# Reading a Helical Patch: Nanobody Mutations Against an Acyl Carrier Protein

The target is the acyl carrier protein of Pseudomonas, a small helical protein that carries growing acyl chains during fatty acid synthesis. The binder is a nanobody, a single antibody domain that makes contact through its CDR loops. The structures and every verdict on binding below come from computation, not from experiment, so whether any of these designs really binds is unknown.

Target sequence: MNNLESRLRDELAALLCIEPTQLSITAKFDELGVDSLIGLRFSRKVHDLTNIEIDIESVFDYPTLAQLAAFLNTLLNDSDLSAPIAEGTR

Starting nanobody, the first parent sequence: QVQLVESGGGLVQSGDSLRLSCTASGRTSGINLMGWYRQAPGKRRELVADISVGGLITYADSVKGRFTISRDNTKDTVYLQMNSLKPEDTAVYYCNAQRFVNDDDYWGKGTQVTVSS

The predicted pose of the binder on its target:
Amino acid sequence: MNNLESRLRDELAALLCIEPTQLSITAKFDELGVDSLIGLRFSRKVHDLTNIEIDIESVFDYPTLAQLAAFLNTLLNDSDLSAPIAEGTR
Amino acid sequence: QVQLVESGGGLVQSGDSLRLSCTASGRTSGINLMGWYRQAPGKRRELVADISVGGLITYADSVKGRFTISRDNTKDTVYLQMNSLKPEDTAVYYCNAQRFVNDDDYWGKGTQVTVSS
Repeated sequence: MNNLESRLRDELAALLCIEPTQLSITAKFDELGVDSLIGLRFSRKVHDLTNIEIDIESVFDYPTLAQLAAFLNTLLNDSDLSAPIAEGTR
Repeated sequence: QVQLVESGGGLVQSGDSLRLSCTASGRTSGINLMGWYRQAPGKRRELVADISVGGLITYADSVKGRFTISRDNTKDTVYLQMNSLKPEDTAVYYCNAQRFVNDDDYWGKGTQVTVSS
């Protein structure tokens, strides 16, 4: 598990009021009990953590923590020295 | 490569305050997190607090309400204000910086904080 995955797991576990080690990074967000309110709060944490604003559809396309982290890392790699890529243009 | 230099550690009495600082130098662009870990003798290194580029702050439960982390983005410097220090806070405090791209992880040499009762 890489640093981004670990940090996102910690944030989501806090929002769900569970221990990070109990959070499966391969389970779908709805199976973990993420509702729209927790999802909104988590999306804000993602933005606060990475300075990347992701489109709502990206959350549906990457519905596990492992998949979302991998996607975010591709965005971070592409914009390491530049502004985040706007993904909402699809 | 990134170098991290800590300062501000020392020997203090229970109830005292200390302020740690850590300055990053070198290739500092793209650093996503800066923060503090601590390690007491015989224990694992543990997160104390960190702060992200977007201002997301995390504290260990044991320091909430007593410690405050802040970041000066213009100086690539992170601070840890430690109030109401307890003997349990005695440890070597390490500055940490992370770049999520390539999973880069940088550590300072550490600064000793000793709190006597």

Residues are numbered sequentially along each chain, not by an antibody scheme.

The site poses a mixed chemical problem. The target's L4, L49 and L76 offer greasy surface, but asparagines (N2, N3, N77) surround them, and charged R7, E11, K45 and D48 sit close by. A binder has to cover the leucines without leaving the polar and charged groups unsatisfied.

The starting nanobody divides the work between two loops. In CDR3, F100 packs on N3, L4, L49 and L76, V101 on L76 and N77, and D103 hydrogen-bonds to N3. In CDR2, D50 forms a salt bridge with R7, T58 hydrogen-bonds to R7 and E11, and L56 lies across E11, K45, D48 and L49. For each mutant, try to predict the result before reading on.

## F100W

F100, in CDR3, rests against the target's N3, L4, L49 and L76. The mutation swaps one aromatic side chain for a larger one.

The mutant comes out ahead in the prediction and becomes the parent sequence. W100 keeps all those contacts and adds T50. Nearby, D105 gains a hydrogen bond to N3, while the backbone pairing with D48 passes from G54 to G55. The likely reason is size: tryptophan covers more surface.

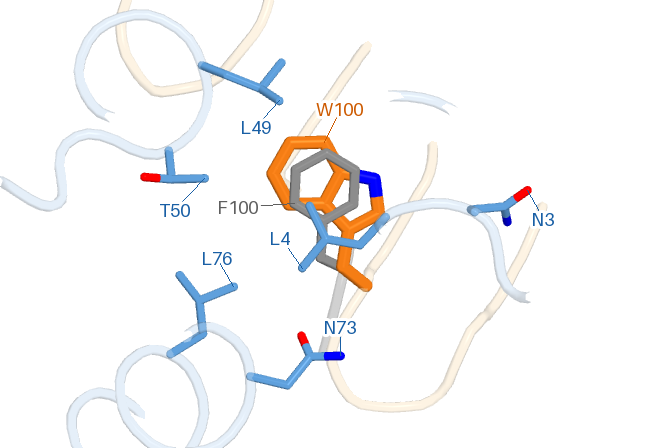
Close-up of F100W with target residues N3, L4, L49, T50, N73 and L76; the old side chain is gray, the new one orange and the target blue. The close-ups each come from a single predicted structure, whose polar contacts are dashed; only those that persist from model to model count as bonds in the text.

## S52A/L56I

Both residues are in CDR2. The side chain of S52 hydrogen-bonds to the backbone of D48 and L49 and packs on L49. L56 packs on D48 and L49 and pairs with D48 through its backbone.

Predicted affinity is lower, so the parent sequence stands. A52 keeps the packing but loses the hydrogen bonds, and I56 reproduces the contacts of L56. The binder also shifts, with new backbone hydrogen bonds from G30 to D80 and between G54 and L49. The contacts do not show which mutation is to blame.

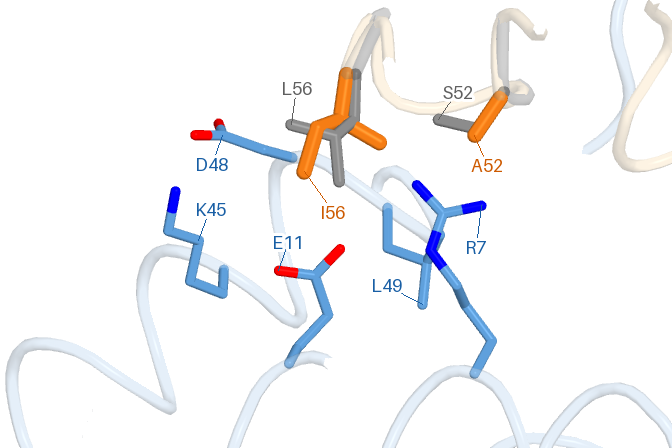
Close-up of S52A/L56I, the old binder laid onto the new pose, with target residues R7, E11, K45, D48 and L49.

## L33V/G54D

L33, in CDR1, makes only slight contact with R7. G54, in CDR2, has no side chain and sits lightly against H47, D48, L49 and N51.

This mutant falls far behind in the prediction, and the model gives no reliable placement from which to read new contacts. One possible cause is the bulk of any side chain where glycine had none, though L33V may share the blame.

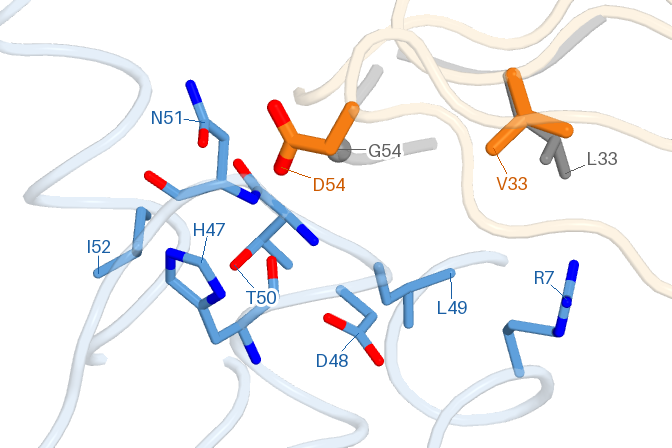
Close-up of L33V/G54D, the variant laid onto the earlier design's pose, with target residues R7, H47, D48, L49, T50, N51 and I52.

## V53S

V53, in CDR2, packs on the target's T50. Serine is smaller and polar.

The mutant comes out behind. S53 loses T50 and makes only a glancing contact with L49, and the backbone pairing of G55 with D48 disappears. Serine probably offers too little nonpolar surface here.

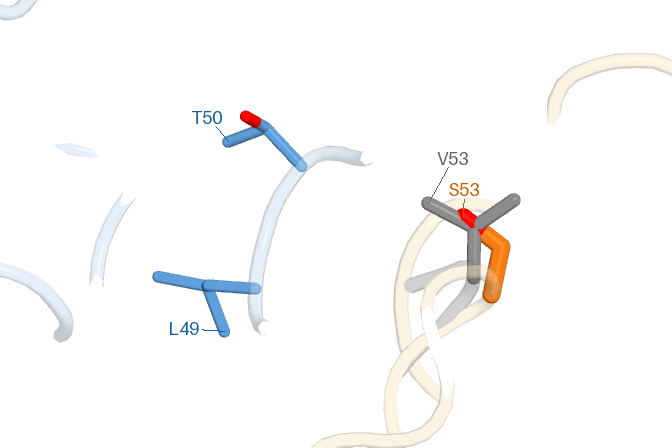
Close-up of V53S with target residues L49 and T50.

## D104L

D104, in CDR3, sits at the margin of the interface, just within reach of N3. The mutation trades a negative charge for a greasy side chain.

Predicted affinity drops, and the parent sequence is kept. L104 is as loosely placed against N3 as the aspartate was, so the contacts do not explain the result.

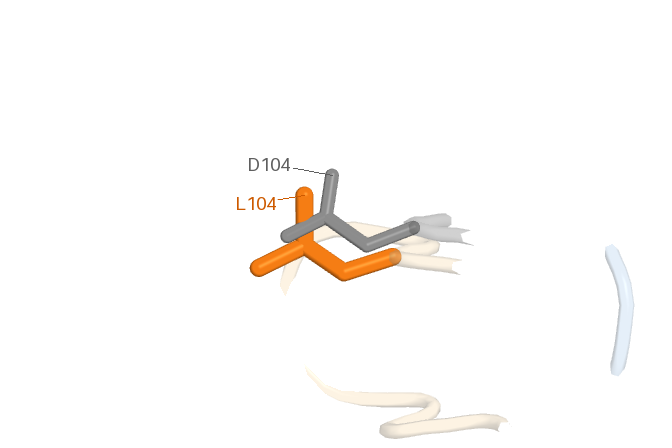
Close-up of D104L, where no target residue is close enough to be drawn.

## S52A/D104L

Here D104L is paired with S52A. In the parent sequence, S52 hydrogen-bonds to the backbone of D48 and L49 and packs on L49, while D104 is only marginally in contact with N3.

The double mutant comes out ahead and becomes the new parent sequence, carrying A52 and L104. A52 still packs on L49, L104 stays at the margin, and G54 gains a backbone hydrogen bond with L49. Since D104L alone came out behind, alanine appears to be the better partner for L104 at position 52. The new backbone bond may help offset the lost serine bonds.

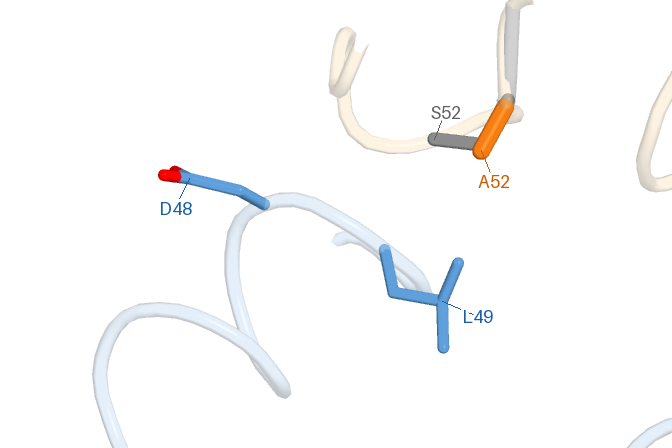
Close-up of S52A, the old binder laid onto the new pose, with target residues D48 and L49.

## A52S/L56R

A52 packs on L49. L56 packs on D48 and L49 and shares a backbone hydrogen bond with D48. This mutant restores serine at 52 and puts a long, positive side chain at 56.

Predicted affinity is much lower, and no dependable pose emerges. Arginine is probably a poor substitute for a nonpolar residue that packs on L49, but the two mutations cannot be separated.

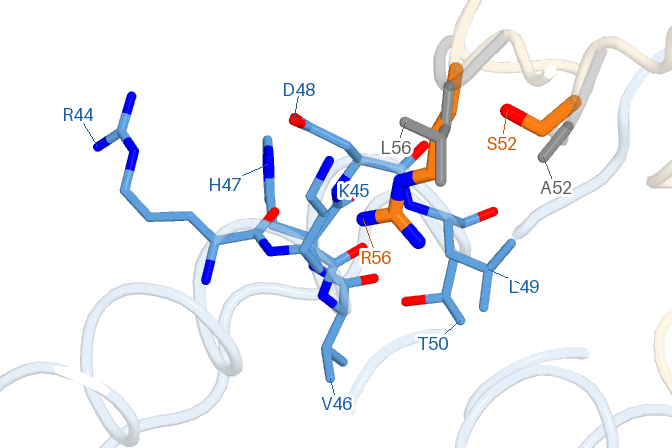
Close-up of A52S/L56R, the variant laid onto the earlier design's pose, with target residues R44, K45, V46, H47, D48, L49 and T50.

## I31M

I31, in CDR1, has no lasting contact with the target. Methionine is also nonpolar, but more flexible.

The mutant comes out behind in the prediction. M31 makes no steady contact either, though the binder as a whole shifts. Nothing in the contacts accounts for the loss.

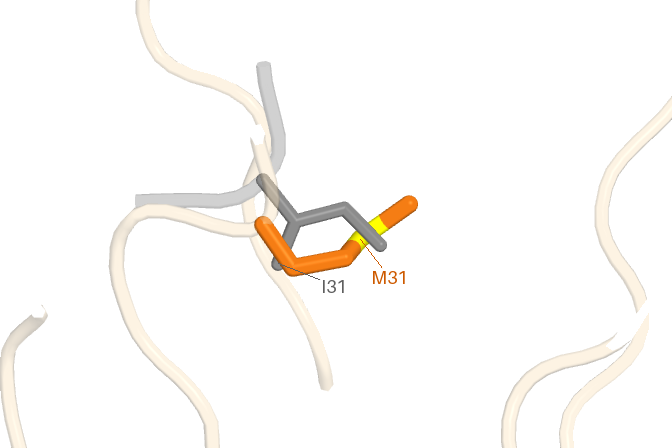
Close-up of I31M, the old binder laid onto the new pose, where no target residue is close enough to be drawn.

## R99N

R99 is in CDR3, next to W100, yet has no consistent contact with the target. The mutation removes a positive charge and shortens the side chain.

The prediction puts this mutant ahead, and N99 joins the parent sequence. Asparagine does not touch the target steadily either, so the cause remains open.

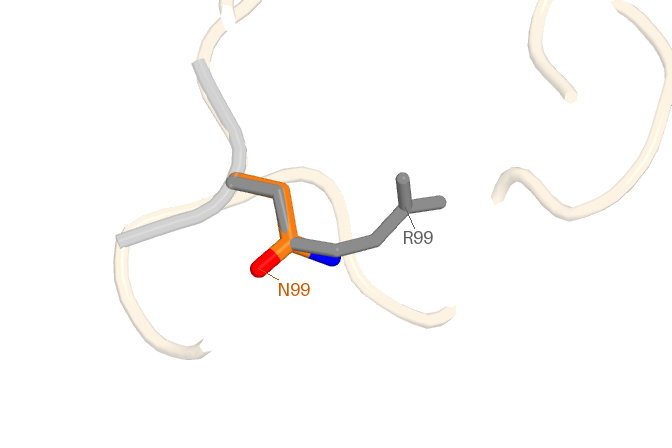
Close-up of R99N, where no target residue is close enough to be drawn.

## D50S/D103L

Two aspartates change together. D50, in CDR2, forms a salt bridge with R7. D103, in CDR3, packs on N2, and its side chain hydrogen-bonds to N3, both backbone and side chain.

The double mutant comes out far behind, without a trustworthy pose. Serine cannot form the salt bridge and leucine's side chain cannot hydrogen-bond, so either loss could matter.

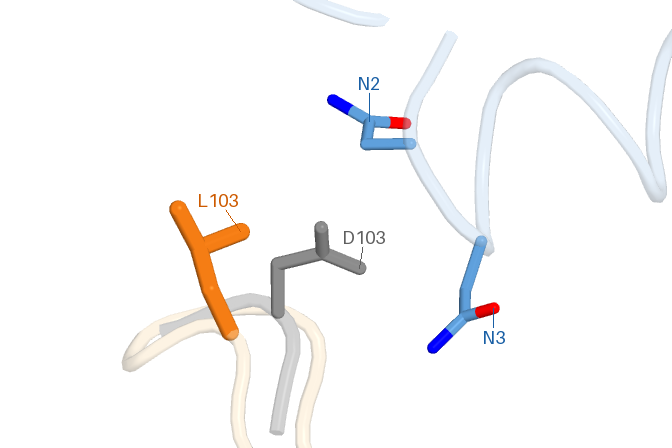
Close-up of D103L, the variant laid onto the earlier design's pose, with target residues N2 and N3.

## L56K

L56 now packs on K45, D48 and L49 and pairs with D48 through its backbone. Lysine brings a positive charge to a spot that has both acidic and basic neighbors.

Predicted affinity is lower. K56 forms a salt bridge with E11, packs on E11, D48 and L49, and keeps the backbone bond, but it also lies close to K45. Repulsion between the two lysines may cancel what the salt bridge offers.

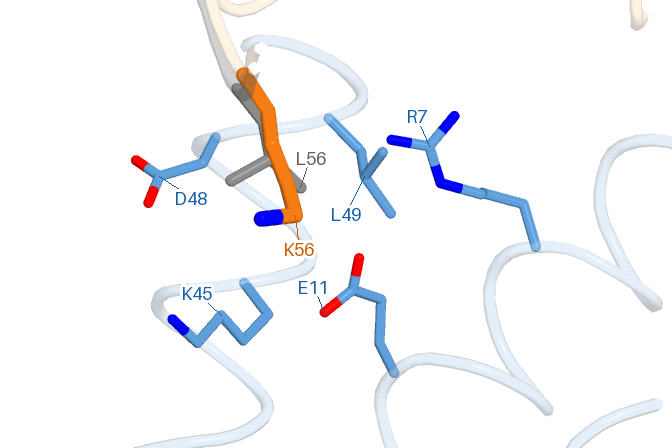
Close-up of L56K with target residues R7, E11, K45, D48 and L49.

## D50N

This mutation tests position 50 by itself. D50 holds R7 in a salt bridge; asparagine is similar in size but neutral.

The mutant lands far behind the parent sequence. N50 only just meets R7, and a new hydrogen bond from S29 to D80 does not make up the difference. Loss of the negative charge is the likely reason.

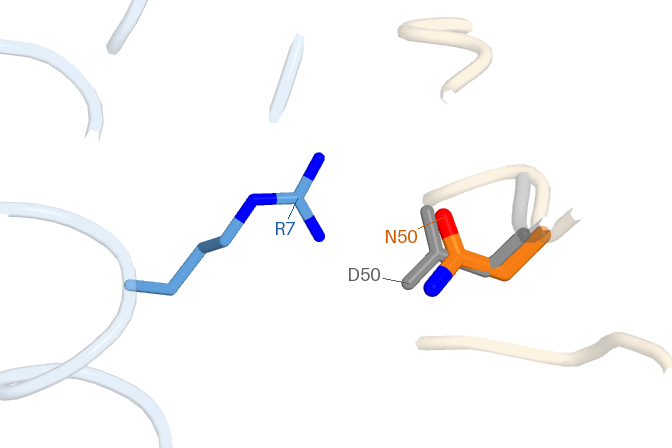
Close-up of D50N with target residue R7.

## A52V

A52 packs on L49, and valine is a somewhat larger nonpolar residue.

Predicted affinity falls sharply. V52 still packs on L49, but the binder shifts and W100 loses its contact with T50. The added bulk may be pushing the loop out of place.

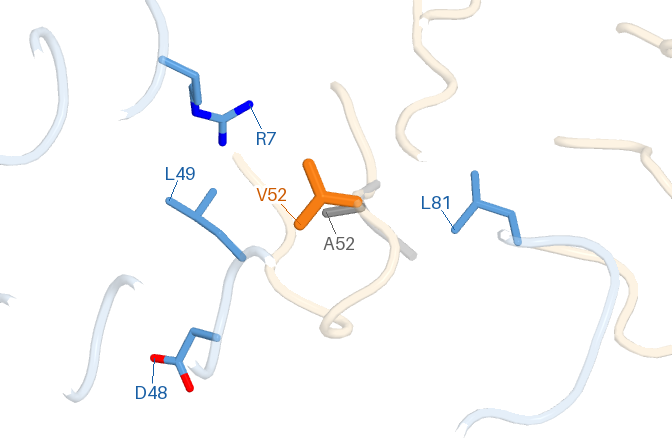
Close-up of A52V, the old binder laid onto the new pose, with target residues R7, D48, L49 and L81.

## L56I

L56 packs on K45, D48 and L49, with its backbone bonded to D48. Isoleucine is equally greasy but branches closer to the backbone.

This mutant comes out behind. I56 keeps every one of those contacts, so they give no explanation for the drop.

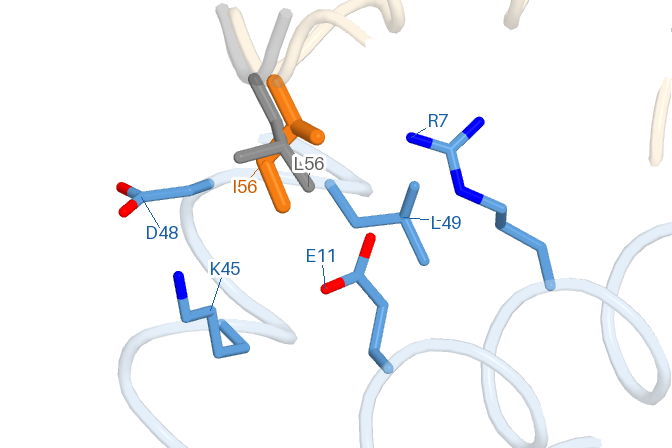
Close-up of L56I with target residues R7, E11, K45, D48 and L49.

## T58I

T58, at the far end of CDR2, hydrogen-bonds to R7. Isoleucine has a similar branched shape but no hydroxyl.

The prediction places the mutant far behind. I58 packs on R7 instead of bonding to it, and L56 picks up a contact with E11. Arginine probably needs a polar partner here more than a greasy one.

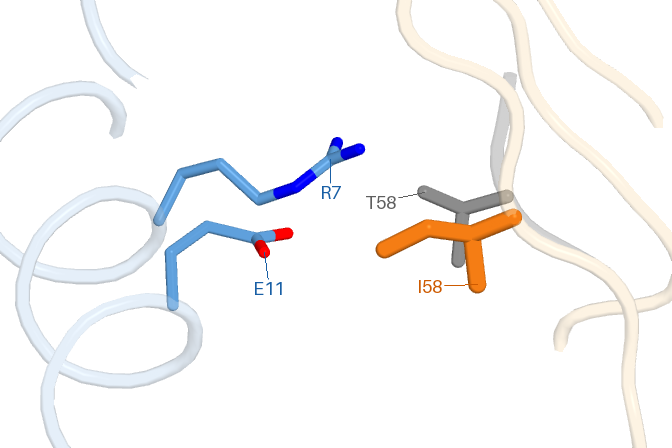
Close-up of T58I with target residues R7 and E11.

## G54R/V101A

G54 shares a backbone hydrogen bond with L49. V101, in CDR3, packs on L76 and N77. One mutation adds a long charged side chain, and the other trims a small greasy one.

Predicted affinity is much lower. R54 packs on H47, D48 and N51 and hydrogen-bonds to N51, while A101 keeps its packing and adds a backbone hydrogen bond to N77. However, the backbone bonds of G54, G55 and L56 are lost, as is the packing of W100 on L76. Bulk at 54 may be disturbing the loop, though V101A cannot be cleared.

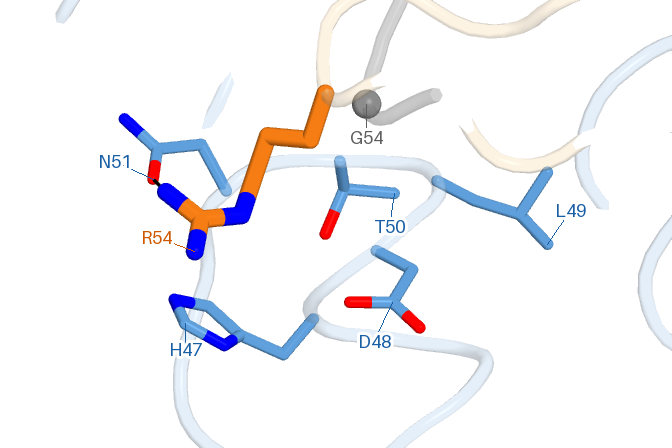
Close-up of G54R with target residues H47, D48, L49, T50 and N51.

## V53L/D103Y

V53 packs on T50. D103 packs on N2 and hydrogen-bonds to N3. Both replacements are larger, and tyrosine also removes a charge.

The mutant comes out far behind, with no pose firm enough to interpret. Tyrosine may be too bulky for the place of D103, but the share of each mutation is unknown.

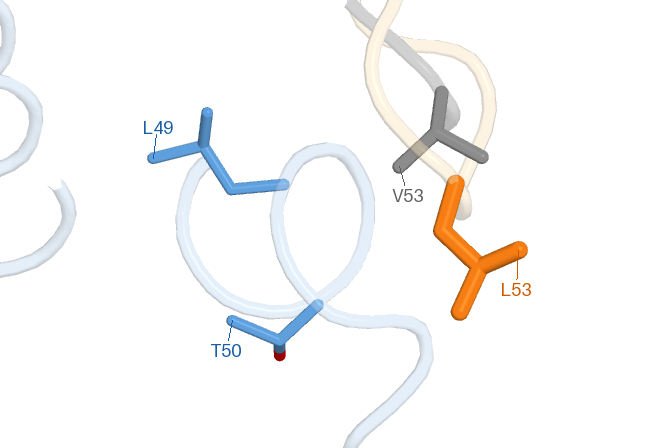
Close-up of V53L with target residues L49 and T50.

## G54H

Position 54 changes alone this time. G54 touches the target through a backbone hydrogen bond with L49, and histidine adds a ring.

Predicted affinity drops a long way, and the model cannot settle on a pose. As with the other replacements here, unwanted bulk is a plausible cause.

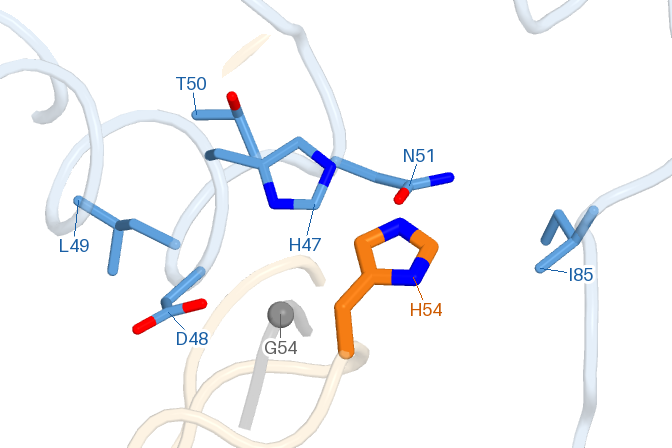
Close-up of G54H with target residues H47, D48, L49, T50, N51 and I85.

## W100Y

W100 packs on N3, L4, L49, T50 and L76. Tyrosine is still aromatic, but smaller, and it carries a hydroxyl.

The mutant comes out far behind. Y100 keeps N3, L4 and L76 and hydrogen-bonds to the backbone of L49, but its packing on L49 and T50 is gone. Q98 also loses N3, and G54 pairs with D48 instead of L49. The smaller ring probably covers too little surface.

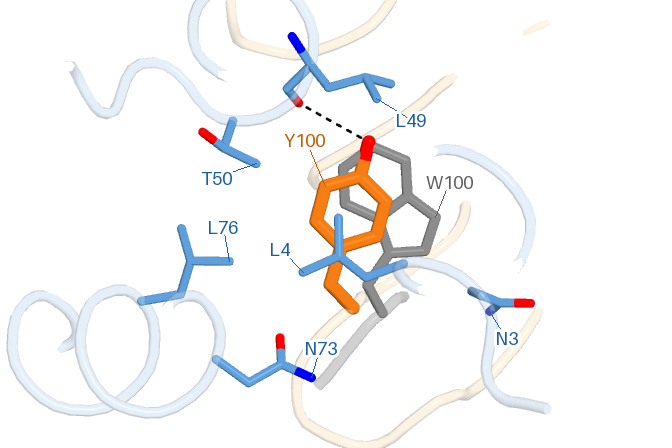
Close-up of W100Y with target residues N3, L4, L49, T50, N73 and L76.

## The Best Design

The overall best is the R99N mutant, which combines F100W, S52A, D104L and R99N. Its predicted affinity is far higher than that of the starting nanobody, and its modelled interface is confident.

Final sequence: QVQLVESGGGLVQSGDSLRLSCTASGRTSGINLMGWYRQAPGKRRELVADIAVGGLITYADSVKGRFTISRDNTKDTVYLQMNSLKPEDTAVYYCNAQNWVNDLDYWGKGTQVTVSS

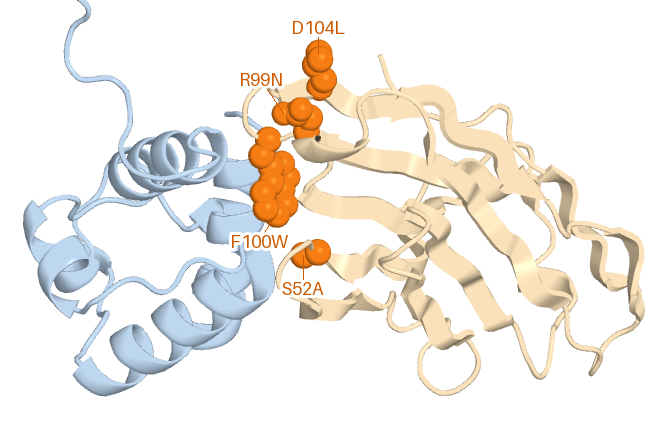
The whole final complex, with the target pale blue, the binder pale orange and the side chains that differ from the start shown as orange spheres.

## What This Target Wants from a Binder

The predictions favor a large aromatic residue at position 100, over the target's L4, L49 and L76. Tryptophan ranks above both phenylalanine and tyrosine.

Around R7, they favor a negative charge at 50 and a hydrogen-bonding side chain at 58. Neutral asparagine at 50 and greasy isoleucine at 58 each cost a great deal. D103 appears to serve N3 in a similar polar role, but it was changed only alongside other residues, so its own weight is uncertain.

Where CDR2 runs along D48 and L49, the predictions favor a close fit. Glycine suits position 54: aspartate, arginine and histidine all fare badly, although only histidine was tried alone. Small alanine suits position 52 beside L104, where valine is much worse. Position 56 favors leucine over isoleucine or lysine, and position 53 favors valine over serine.

Some effects lie beyond the contacts. R99N helps and I31M hurts without steadily touching the target, and D104L is favorable only in company with S52A. The predictions therefore advise against bulk at 52 and 54, against losing the polar partners of R7, and against judging a mutation by its contacts alone.